Target, ferrous iron transport protein A from Verrucomicrobia bacterium ADurb.Bin122 (possibly one domain of it): MTTPTSAPSVLAGQPVGTRVRITAIDLPPDILQRLLEMGLAIGAECIVVRYAPLGDPLQIRVRGSNLAIRRSEAACIHVAAAS

Binder, the starting nanobody: QVQLQESGGGLVMTGGSLRLSCAVSGRTSSVKTMAWFRQAPGKEREFVSGMSLVIGSTYSADSVKDRFTISRDKTKNTVYLQMNSLKPEDTAVYYCAALTVPFLSPTPRESDFDYWGQGTQVTVSS

Predicted complex (target, then binder):
């Protein structure tokens, strides 16, 4: 064990209601650009709003607007707790 | 509340064309994503074509991408599916589906969508 990290350290699987800050996005350029166009950028805070009934996609709120993202994409978005 | 109504289905010969319409009513400004799915007898509902109403980008399943075109008439709150070069395997009930949030996925699934129309039958005969 090298560095204790609160699990999970990615957006996927964060509990509903959790507020996180995006620290890195490790996704291909075409997917990254689409997420950026929807307002999901490094440094943004977001809140997990809900998961669809099968656990995918998840809905988050960023600056007052909701968006849905695929769980596999959220697994490549790194986060830290916001305050 | 969002409500969807498909129209334009019917019987057509192989090689023919049809244009399906999906009229959106209720809270029409809340709709951010639209898609067409289809279900052939004995098969699961499968994605056909979809569109982001926020950025205007479109996606289509590989089996139809050079024959079917999704489009929008914003003034009529209507999304269309232009189907050309129809084949017997295109026979299915066609459904339109919607979300009230942006969702740009190259692999949309039935479970991703919250609002659905009742469907319109397309039958392609030889």
């Amino acid at each position: 064990m090298t560095t204790p990290t609160s699990a999970p350290s990615v957006l996927a699987g964060q509990p509903v209601g959790t507020r996180v800050r995006i620290t890195a996005i490790d996704l291909p350029p075409d997917i990254l650009q689409r997420l950026l166009e929807m307002g999901l950028a490094i440094g943004a805070e977001c809140i997990v709003v809900r998961y669809a009934p099968l656990g995918d996609p998840l809905q988050i709120r960023v600056r007052g607007s909701n968006l849905a993202i695929r769980r596999s994409e959220a697994a490549c978005i790194h986060v830290a707790a916001a305050s | 509340q969002v409500q969807l109504q498909e129209s334009g289905g019917g019987l057509v010969m192989t090689g023919g064309s049809l244009r399906l319409s999906c009229a959106v009513s209720g809270r029409t400004s809340s709709v951010k994503t639209m898609a067409w799915f289809r279900q052939a007898p004995g098969k699961e509902r499968e994605f056909v074509s979809g569109m982001s109403l926020v950025i205007g980008s479109t996606y289509s399943a590989d089996s139809v991408k050079d024959r079917f075109t999704i489009s929008r008439d914003k003034t009529k709150n209507t999304v269309y599916l232009q189907m050309n070069s129809l084949k017997p395997e295109d026979t299915a009930v066609y459904y339109c589906a919607a979300l009230t949030v942006p969702f740009l996925s190259p692999t949309p699934r039935e479970s991703d969508f919250d609002y659905w129309g009742q469907g319109t039958q397309v039958t392609v005969s030889s």

The target belongs to a family of small proteins associated with iron uptake in bacteria. Both chains are numbered sequentially from their first residue, so the binder's numbers do not follow an antibody scheme. All structures and binding effects discussed here are calculated; none has been measured in a laboratory.

In the starting model, the nanobody's third binding loop, CDR3, does most of the work. Its Val101, Pro102 and Phe103 lie along a target strand running through Asn66, Leu67, Ala68 and Ile69, and Pro102 and Ala68 are also joined backbone to backbone by a hydrogen bond. Pro102 reaches the target's helical Met38, and the binder's Leu104 rests against helical Arg34. Further along CDR3 the contacts turn polar. The binder's Arg109 pairs with the target's Asp56, its Asp112 pairs with Arg70, its Asp114 pairs with Arg50, and Ser105 and Thr107 hydrogen-bond to Arg70. The site therefore offers a greasy strand and helix beside a charged edge. This starting design is the first current lead.

## Trial 1: R109E

Q: Arg109, in CDR3, forms a salt bridge with the target's Asp56 while sitting close to Arg70, which carries the same charge. What does R109E do, turning this positive side chain negative?

A: Predicted binding is reduced, and the current lead stays as it is. The model settles on no reliable placement for the mutant, so its new contacts cannot be read. A likely reason is that glutamate cannot pair with Asp56 and instead sets acid against acid.

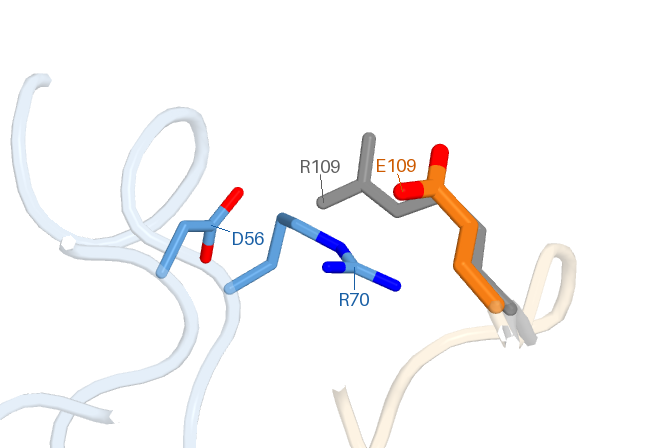
Close-up of R109E, with the old side chain gray, the new one orange, and the target's Asp56 and Arg70 blue. Each close-up shows one of several predicted models, with close polar atoms joined by dashes; the text counts only contacts that most of the models share.

## Trial 2: D112L

Q: Asp112, also in CDR3, rests against the target's Pro57 and forms a salt bridge with Arg70. How does the interface respond to D112L, which swaps the charge for a greasy side chain of similar length?

A: The mutant comes out far behind in the prediction, so the current lead is unchanged. No trustworthy arrangement emerges from which to read contacts. Leucine could still touch a proline, but it cannot pair with Arg70, and that loss probably matters.

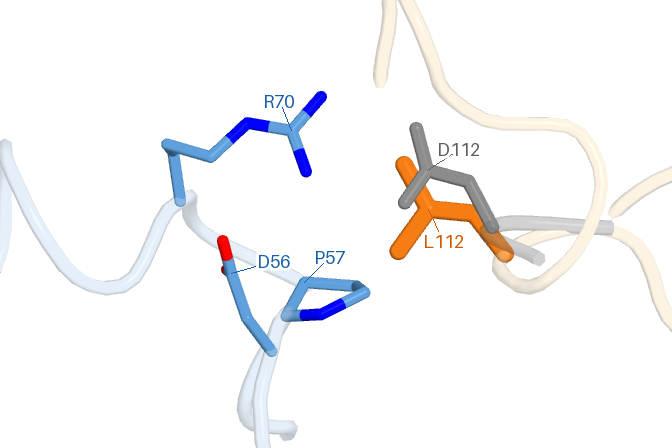
The D112L variant laid onto the earlier design's pose, near the target's Asp56, Pro57 and Arg70.

## Trial 3: D112G

Q: The same Asp112, with its contact to Pro57 and its salt bridge to Arg70, is now cut back to almost nothing by D112G. What follows?

A: Predicted binding is again reduced, plainly though not by as wide a margin as with leucine. The current lead holds. The mutant's position on the target is too uncertain to interpret. Glycine has no side chain to answer Arg70's charge, which is the simplest explanation for the drop.

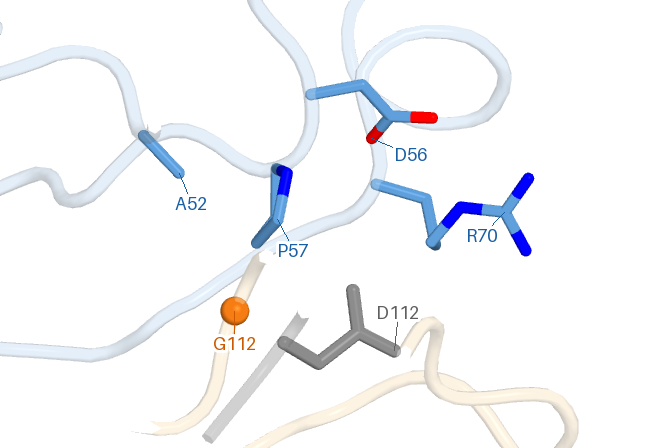
Close-up of D112G, with the target's Ala52, Asp56, Pro57 and Arg70.

## Trial 4: D112S

Q: Serine is small and polar but uncharged. Can D112S stand in for the aspartate that touches Pro57 and pairs with Arg70?

A: It falls far behind in the prediction, and the current lead remains the starting design. Once more the modelled complex is too unsure to give contacts. Polarity alone appears not to be enough here: leucine, glycine and serine differ in size and character, but all three lack the negative charge.

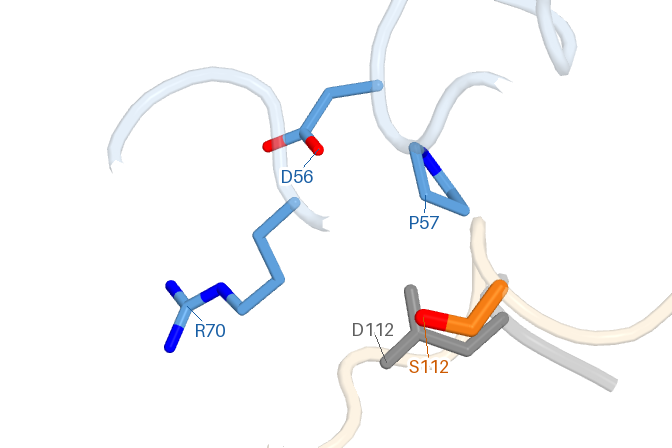
Close-up of D112S, with the target's Asp56, Pro57 and Arg70.

## Trial 5: S105G

Q: Ser105, in the middle of CDR3, hydrogen-bonds to the target's Arg70. What does S105G change by removing its hydroxyl group?

A: Predicted binding is much reduced, so nothing is carried forward. The model offers no dependable pose for the glycine version. Glycine has no side chain with which to make a hydrogen bond, and it also makes the loop more flexible; either could contribute.

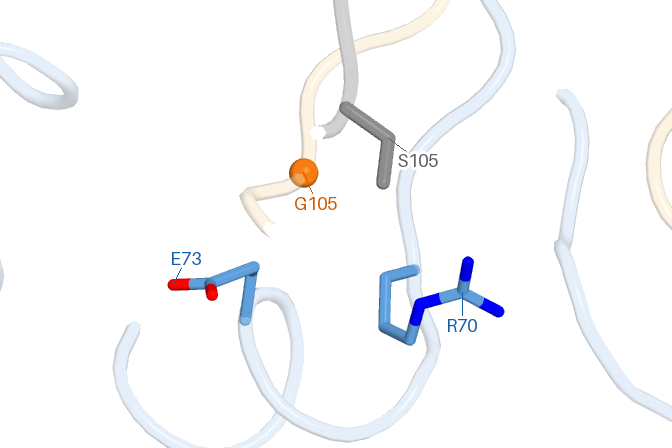
Close-up of S105G, with the target's Arg70 and Glu73.

## Trial 6: I55F

Q: The next mutation moves to CDR2, the second binding loop, where Ile55 only grazes the target's Glu37. What does I55F do with a larger, aromatic side chain?

A: Predicted binding is greatly improved, and I55F becomes part of the current lead. Phe55 now lies against the target's Arg34, Met38 and Leu67. Elsewhere, the binder's Ser57 gains a hydrogen bond to Arg34, while Leu104 reaches Ile31 and bonds to Arg34 through its backbone. Pro102 loses Met38 and Phe103 loses Ile69. The broad ring probably covers greasy surface that isoleucine left open.

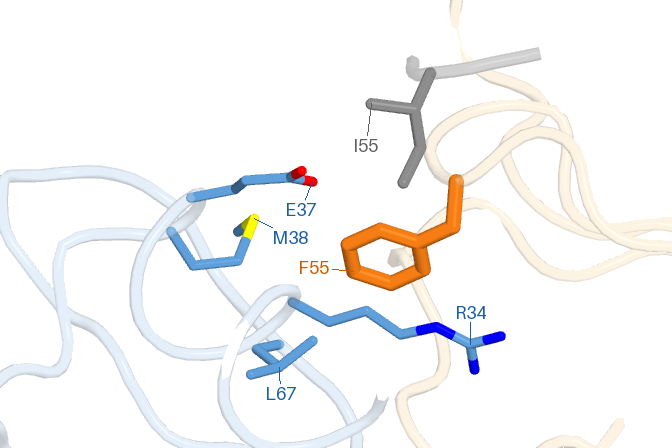
Close-up of I55F, with the target's Arg34, Glu37, Met38 and Leu67.

## Trial 7: S105Q

Q: In the current lead, Ser105 has shifted to only light contact with the target's Arg70 and Glu73. What does S105Q achieve with a longer polar side chain?

A: The mutant lands far behind in the prediction, and the current lead keeps its serine. Gln105 does rest against Glu73, so more contact at this position does not bring better predicted binding. Its extra length may fit the loop poorly, but the contacts do not show this directly.

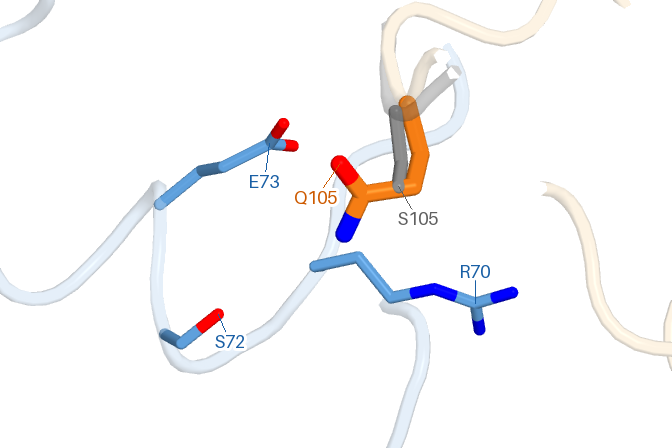
Close-up of S105Q, with the target's Arg70, Ser72 and Glu73.

## Trial 8: L99A

Q: Leu99 stands near the start of CDR3 and has no steady contact with the target. Does trimming it through L99A matter?

A: Predicted binding is improved, and L99A joins I55F in the current lead. Ala99 does not touch the target steadily either. Some contacts even disappear elsewhere: Ser57's hydrogen bond to Arg34, Phe103's contact with Pro57 and Leu104's packing on Arg34. The contacts therefore do not explain the gain. A smaller side chain might let the loop settle differently, but that is only a possibility.

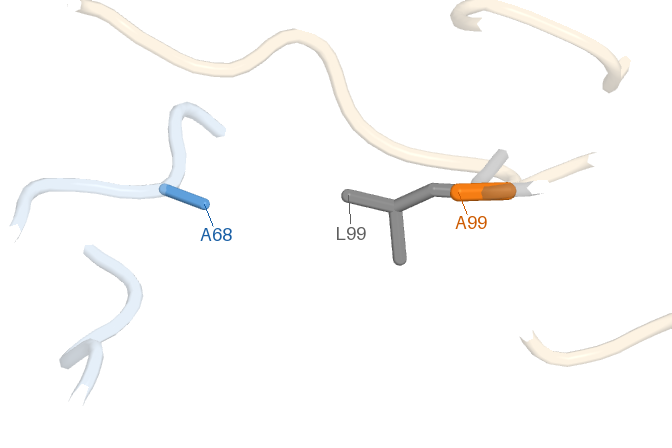
Close-up of L99A, with the target's Ala68.

## Trial 9: T33V

Q: Thr33 belongs to CDR1, the first binding loop, and makes no steady contact with the target. What happens under T33V, which keeps a similar shape but replaces a hydroxyl with a methyl group?

A: It comes out far behind in the prediction, and the current lead is kept. Val33 also stays clear of the target, yet the interface shifts. Phe55 and Pro102 both lose Leu67, and Ser105 loses a hydrogen bond to Glu73, while Leu104 gains Arg34 and Ser105 gains Arg70. Losing the hydroxyl may disturb the binder's own loops, an indirect effect that these contacts cannot confirm.

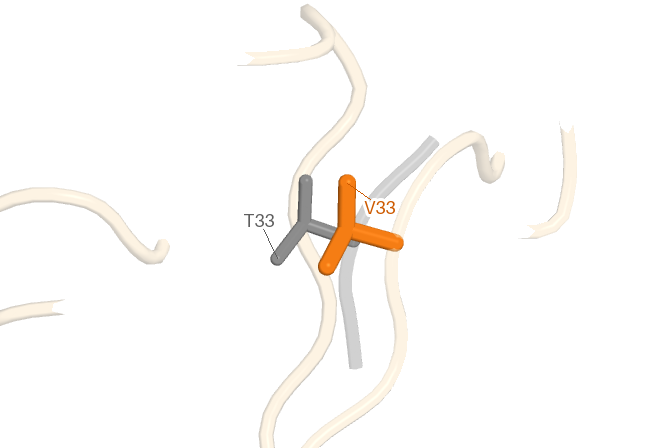
Close-up of T33V, where no target residue is close enough to be drawn.

## Trial 10: F103V

Q: Phe103, in CDR3, lies against the target's Ala68 and Arg70. How does F103V fare with a much smaller greasy side chain?

A: Predicted binding is much reduced, leaving the current lead alone. The mutant complex has no pose firm enough for its contacts to be described. Valine offers less surface and no aromatic ring, so it probably covers this patch less well.

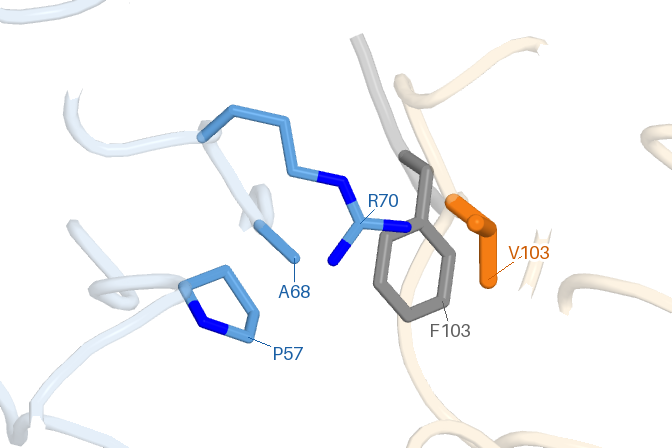
The F103V variant laid onto the earlier design's pose, near the target's Pro57, Ala68 and Arg70.

## Trial 11: F55Q

Q: Phe55, now in the current lead, covers the target's Arg34, Met38 and Leu67. What if F55Q makes this position polar?

A: The result is far behind in the prediction, and phenylalanine stays. Gln55 hydrogen-bonds to Glu37 and still touches Met38, but its contacts with Arg34 and Leu67 are gone. Leu104 gains Arg34, while Ser105 loses its hydrogen bond to Glu73. The new hydrogen bond seems not to repay the lost greasy contact.

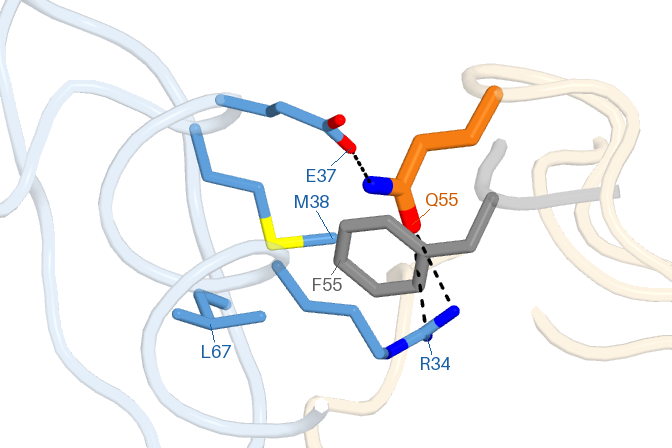
Close-up of F55Q, with the target's Arg34, Glu37, Met38 and Leu67.

## Trial 12: F55M

Q: Methionine is greasy and long but not aromatic. Can F55M do the work of Phe55 against Arg34, Met38 and Leu67?

A: Not according to the model, which puts predicted binding much lower; the current lead is retained. Met55 keeps Arg34 and Met38 but loses Leu67, while Leu104 gains Arg34. A flexible chain probably covers the patch less fully than a flat ring does.

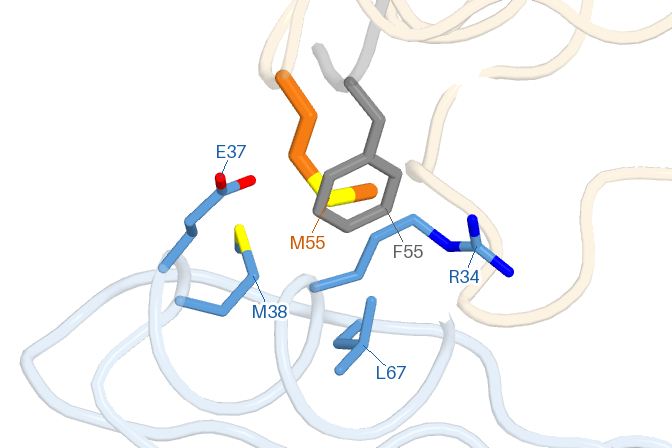
Close-up of F55M, with the target's Arg34, Glu37, Met38 and Leu67.

## Trial 13: P102I

Q: Pro102, in CDR3, touches the target's Leu67 and shares a backbone-to-backbone hydrogen bond with Ala68. What does P102I do to this stretch?

A: Predicted binding drops by a large margin, so proline remains. The model cannot place the isoleucine version with confidence. Isoleucine is greasy too, so the loss may stem from proline's ring, which restricts the backbone in a way isoleucine does not.

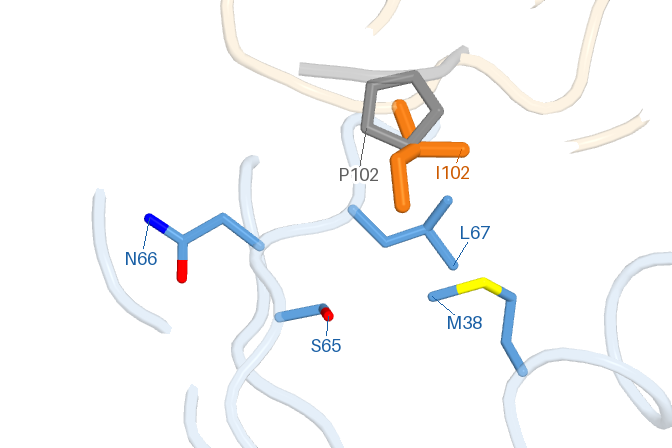
Close-up of P102I, with the target's Met38, Ser65, Asn66 and Leu67.

## Trial 14: F55W

Q: F55W keeps an aromatic side chain at position 55 but makes it larger. How does it compare with the phenylalanine that covers Arg34, Met38 and Leu67?

A: It comes out behind in the prediction, clearly but not drastically, and the current lead stands. Trp55 holds all three contacts, adds packing on Glu37 and hydrogen-bonds to it. The contact list alone would suggest a gain, so it does not explain the result. The extra bulk may carry a cost that the list does not show.

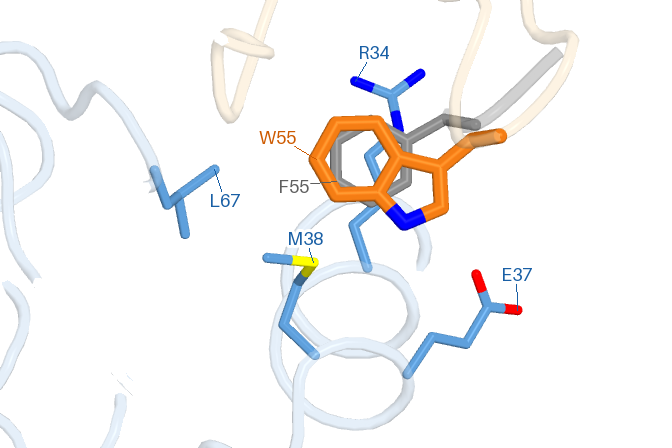
Close-up of F55W, with the target's Arg34, Glu37, Met38 and Leu67.

## Trial 15: F103I

Q: Phe103 still rests on Ala68 and Arg70. Does F103I, bulkier than valine but still not aromatic, serve in its place?

A: Predicted binding is far lower, and the current lead does not change. Ile103 loses both contacts and instead bonds to Arg34 through its backbone. Around it, Phe55 loses Arg34 and Leu67, and Pro102 loses Leu67, while Leu104 gains Arg34 and Pro106 gains Ile31. As with valine, the missing aromatic ring is a plausible cause.

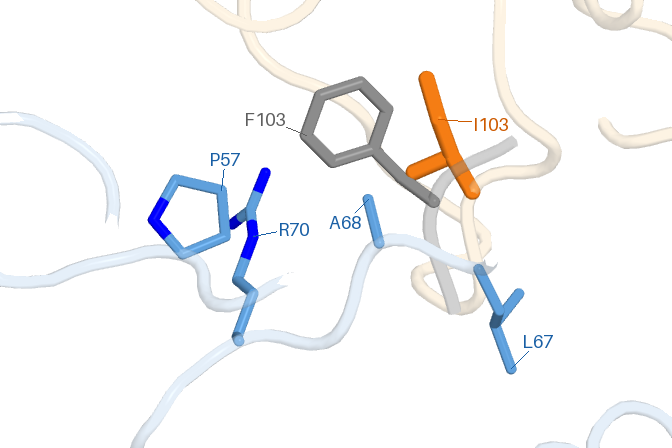
Close-up of F103I, with the target's Pro57, Leu67, Ala68 and Arg70.

## Trial 16: P108K

Q: Pro108, late in CDR3, only brushes the target's Arg70. What does P108K do by placing a positive, flexible side chain there?

A: The mutant comes out ahead in the prediction, and P108K is added to the current lead. Lys108 has no steady contact with the target, and the one gain seen elsewhere is Leu104 packing on Leu67. That contact may help, but how the lysine brings it about is unclear.

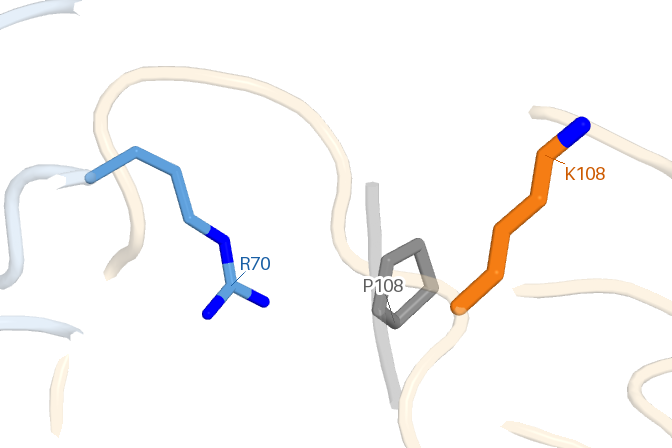
Close-up of P108K, with the target's Arg70.

## Trial 17: S105Q

Q: Ser105 now hydrogen-bonds to the target's Glu73. Does S105Q, tried before on an earlier lead, behave differently in this one?

A: Predicted binding is reduced again, though by less than before, and the current lead keeps serine. Gln105 retains the hydrogen bond to Glu73 and packs on both Glu73 and Ile31. Meanwhile Val101 loses Asn66, Leu67 and Ala68. The larger side chain may gain its contacts at the expense of the loop's grip on the strand.

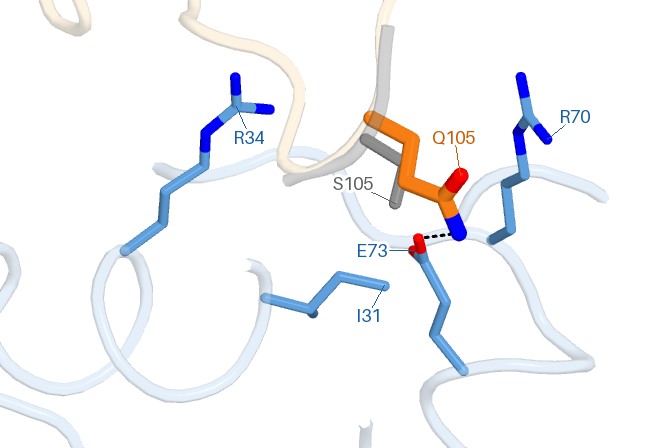
Close-up of S105Q, with the target's Ile31, Arg34, Arg70 and Glu73.

## Trial 18: F55Y

Q: Tyrosine is phenylalanine with an added hydroxyl. What does F55Y do to the contacts with Arg34, Met38 and Leu67?

A: Predicted binding is reduced, and the current lead is unchanged. Tyr55 keeps Arg34 and Met38 but no longer packs on Leu67. The polar hydroxyl may sit less comfortably than a plain ring against this greasy patch.

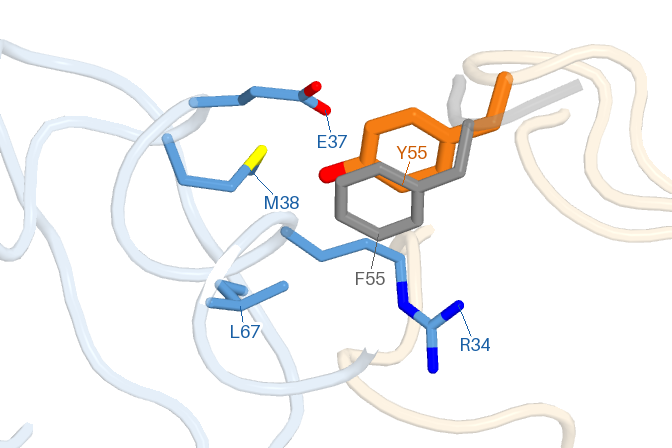
Close-up of F55Y, with the target's Arg34, Glu37, Met38 and Leu67.

## The best design

The best design overall is the current lead after trial 16, carrying I55F + L99A + P108K. Its predicted binding is far better than that of the starting design, and its modelled interface is confident.

Final binder sequence: QVQLQESGGGLVMTGGSLRLSCAVSGRTSSVKTMAWFRQAPGKEREFVSGMSLVFGSTYSADSVKDRFTISRDKTKNTVYLQMNSLKPEDTAVYYCAAATVPFLSPTKRESDFDYWGQGTQVTVSS

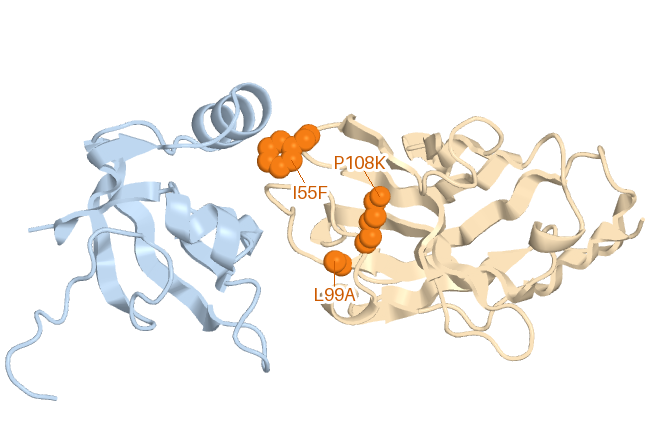
The whole final complex, with the target pale blue, the binder pale orange, and the side chains that differ from the start shown as orange spheres.

## What this target wants from a binder

The predictions favor a plain aromatic ring at binder position 55, set against the target's Arg34, Met38 and Leu67. Phenylalanine comes out ahead of isoleucine, glutamine, methionine, tryptophan and tyrosine. Neither added bulk nor added polarity helps there, even when it brings a new hydrogen bond.

In CDR3, they favor phenylalanine at 103, by the target's Ala68, over smaller greasy residues, and proline at 102 over isoleucine. Val101 and Leu104 make many of the final contacts with the strand and helix, but neither was varied, so their best side chains remain untested.

At the charged edge, the predictions favor a positive residue at 109 facing Asp56 and a negative one at 112 facing Arg70. Reversing the first or neutralizing the second is best avoided. At 105 they favor small, polar serine: glycine gives up the side chain, and glutamine falls behind in two different leads despite touching more of the target.

Positions without steady target contact still count. Alanine at 99 and lysine at 108 are favored, and threonine at 33 is favored over valine, for reasons the contacts leave largely open. The broader lesson is to judge a mutation by how the whole interface settles, since a longer list of contacts does not guarantee better predicted binding.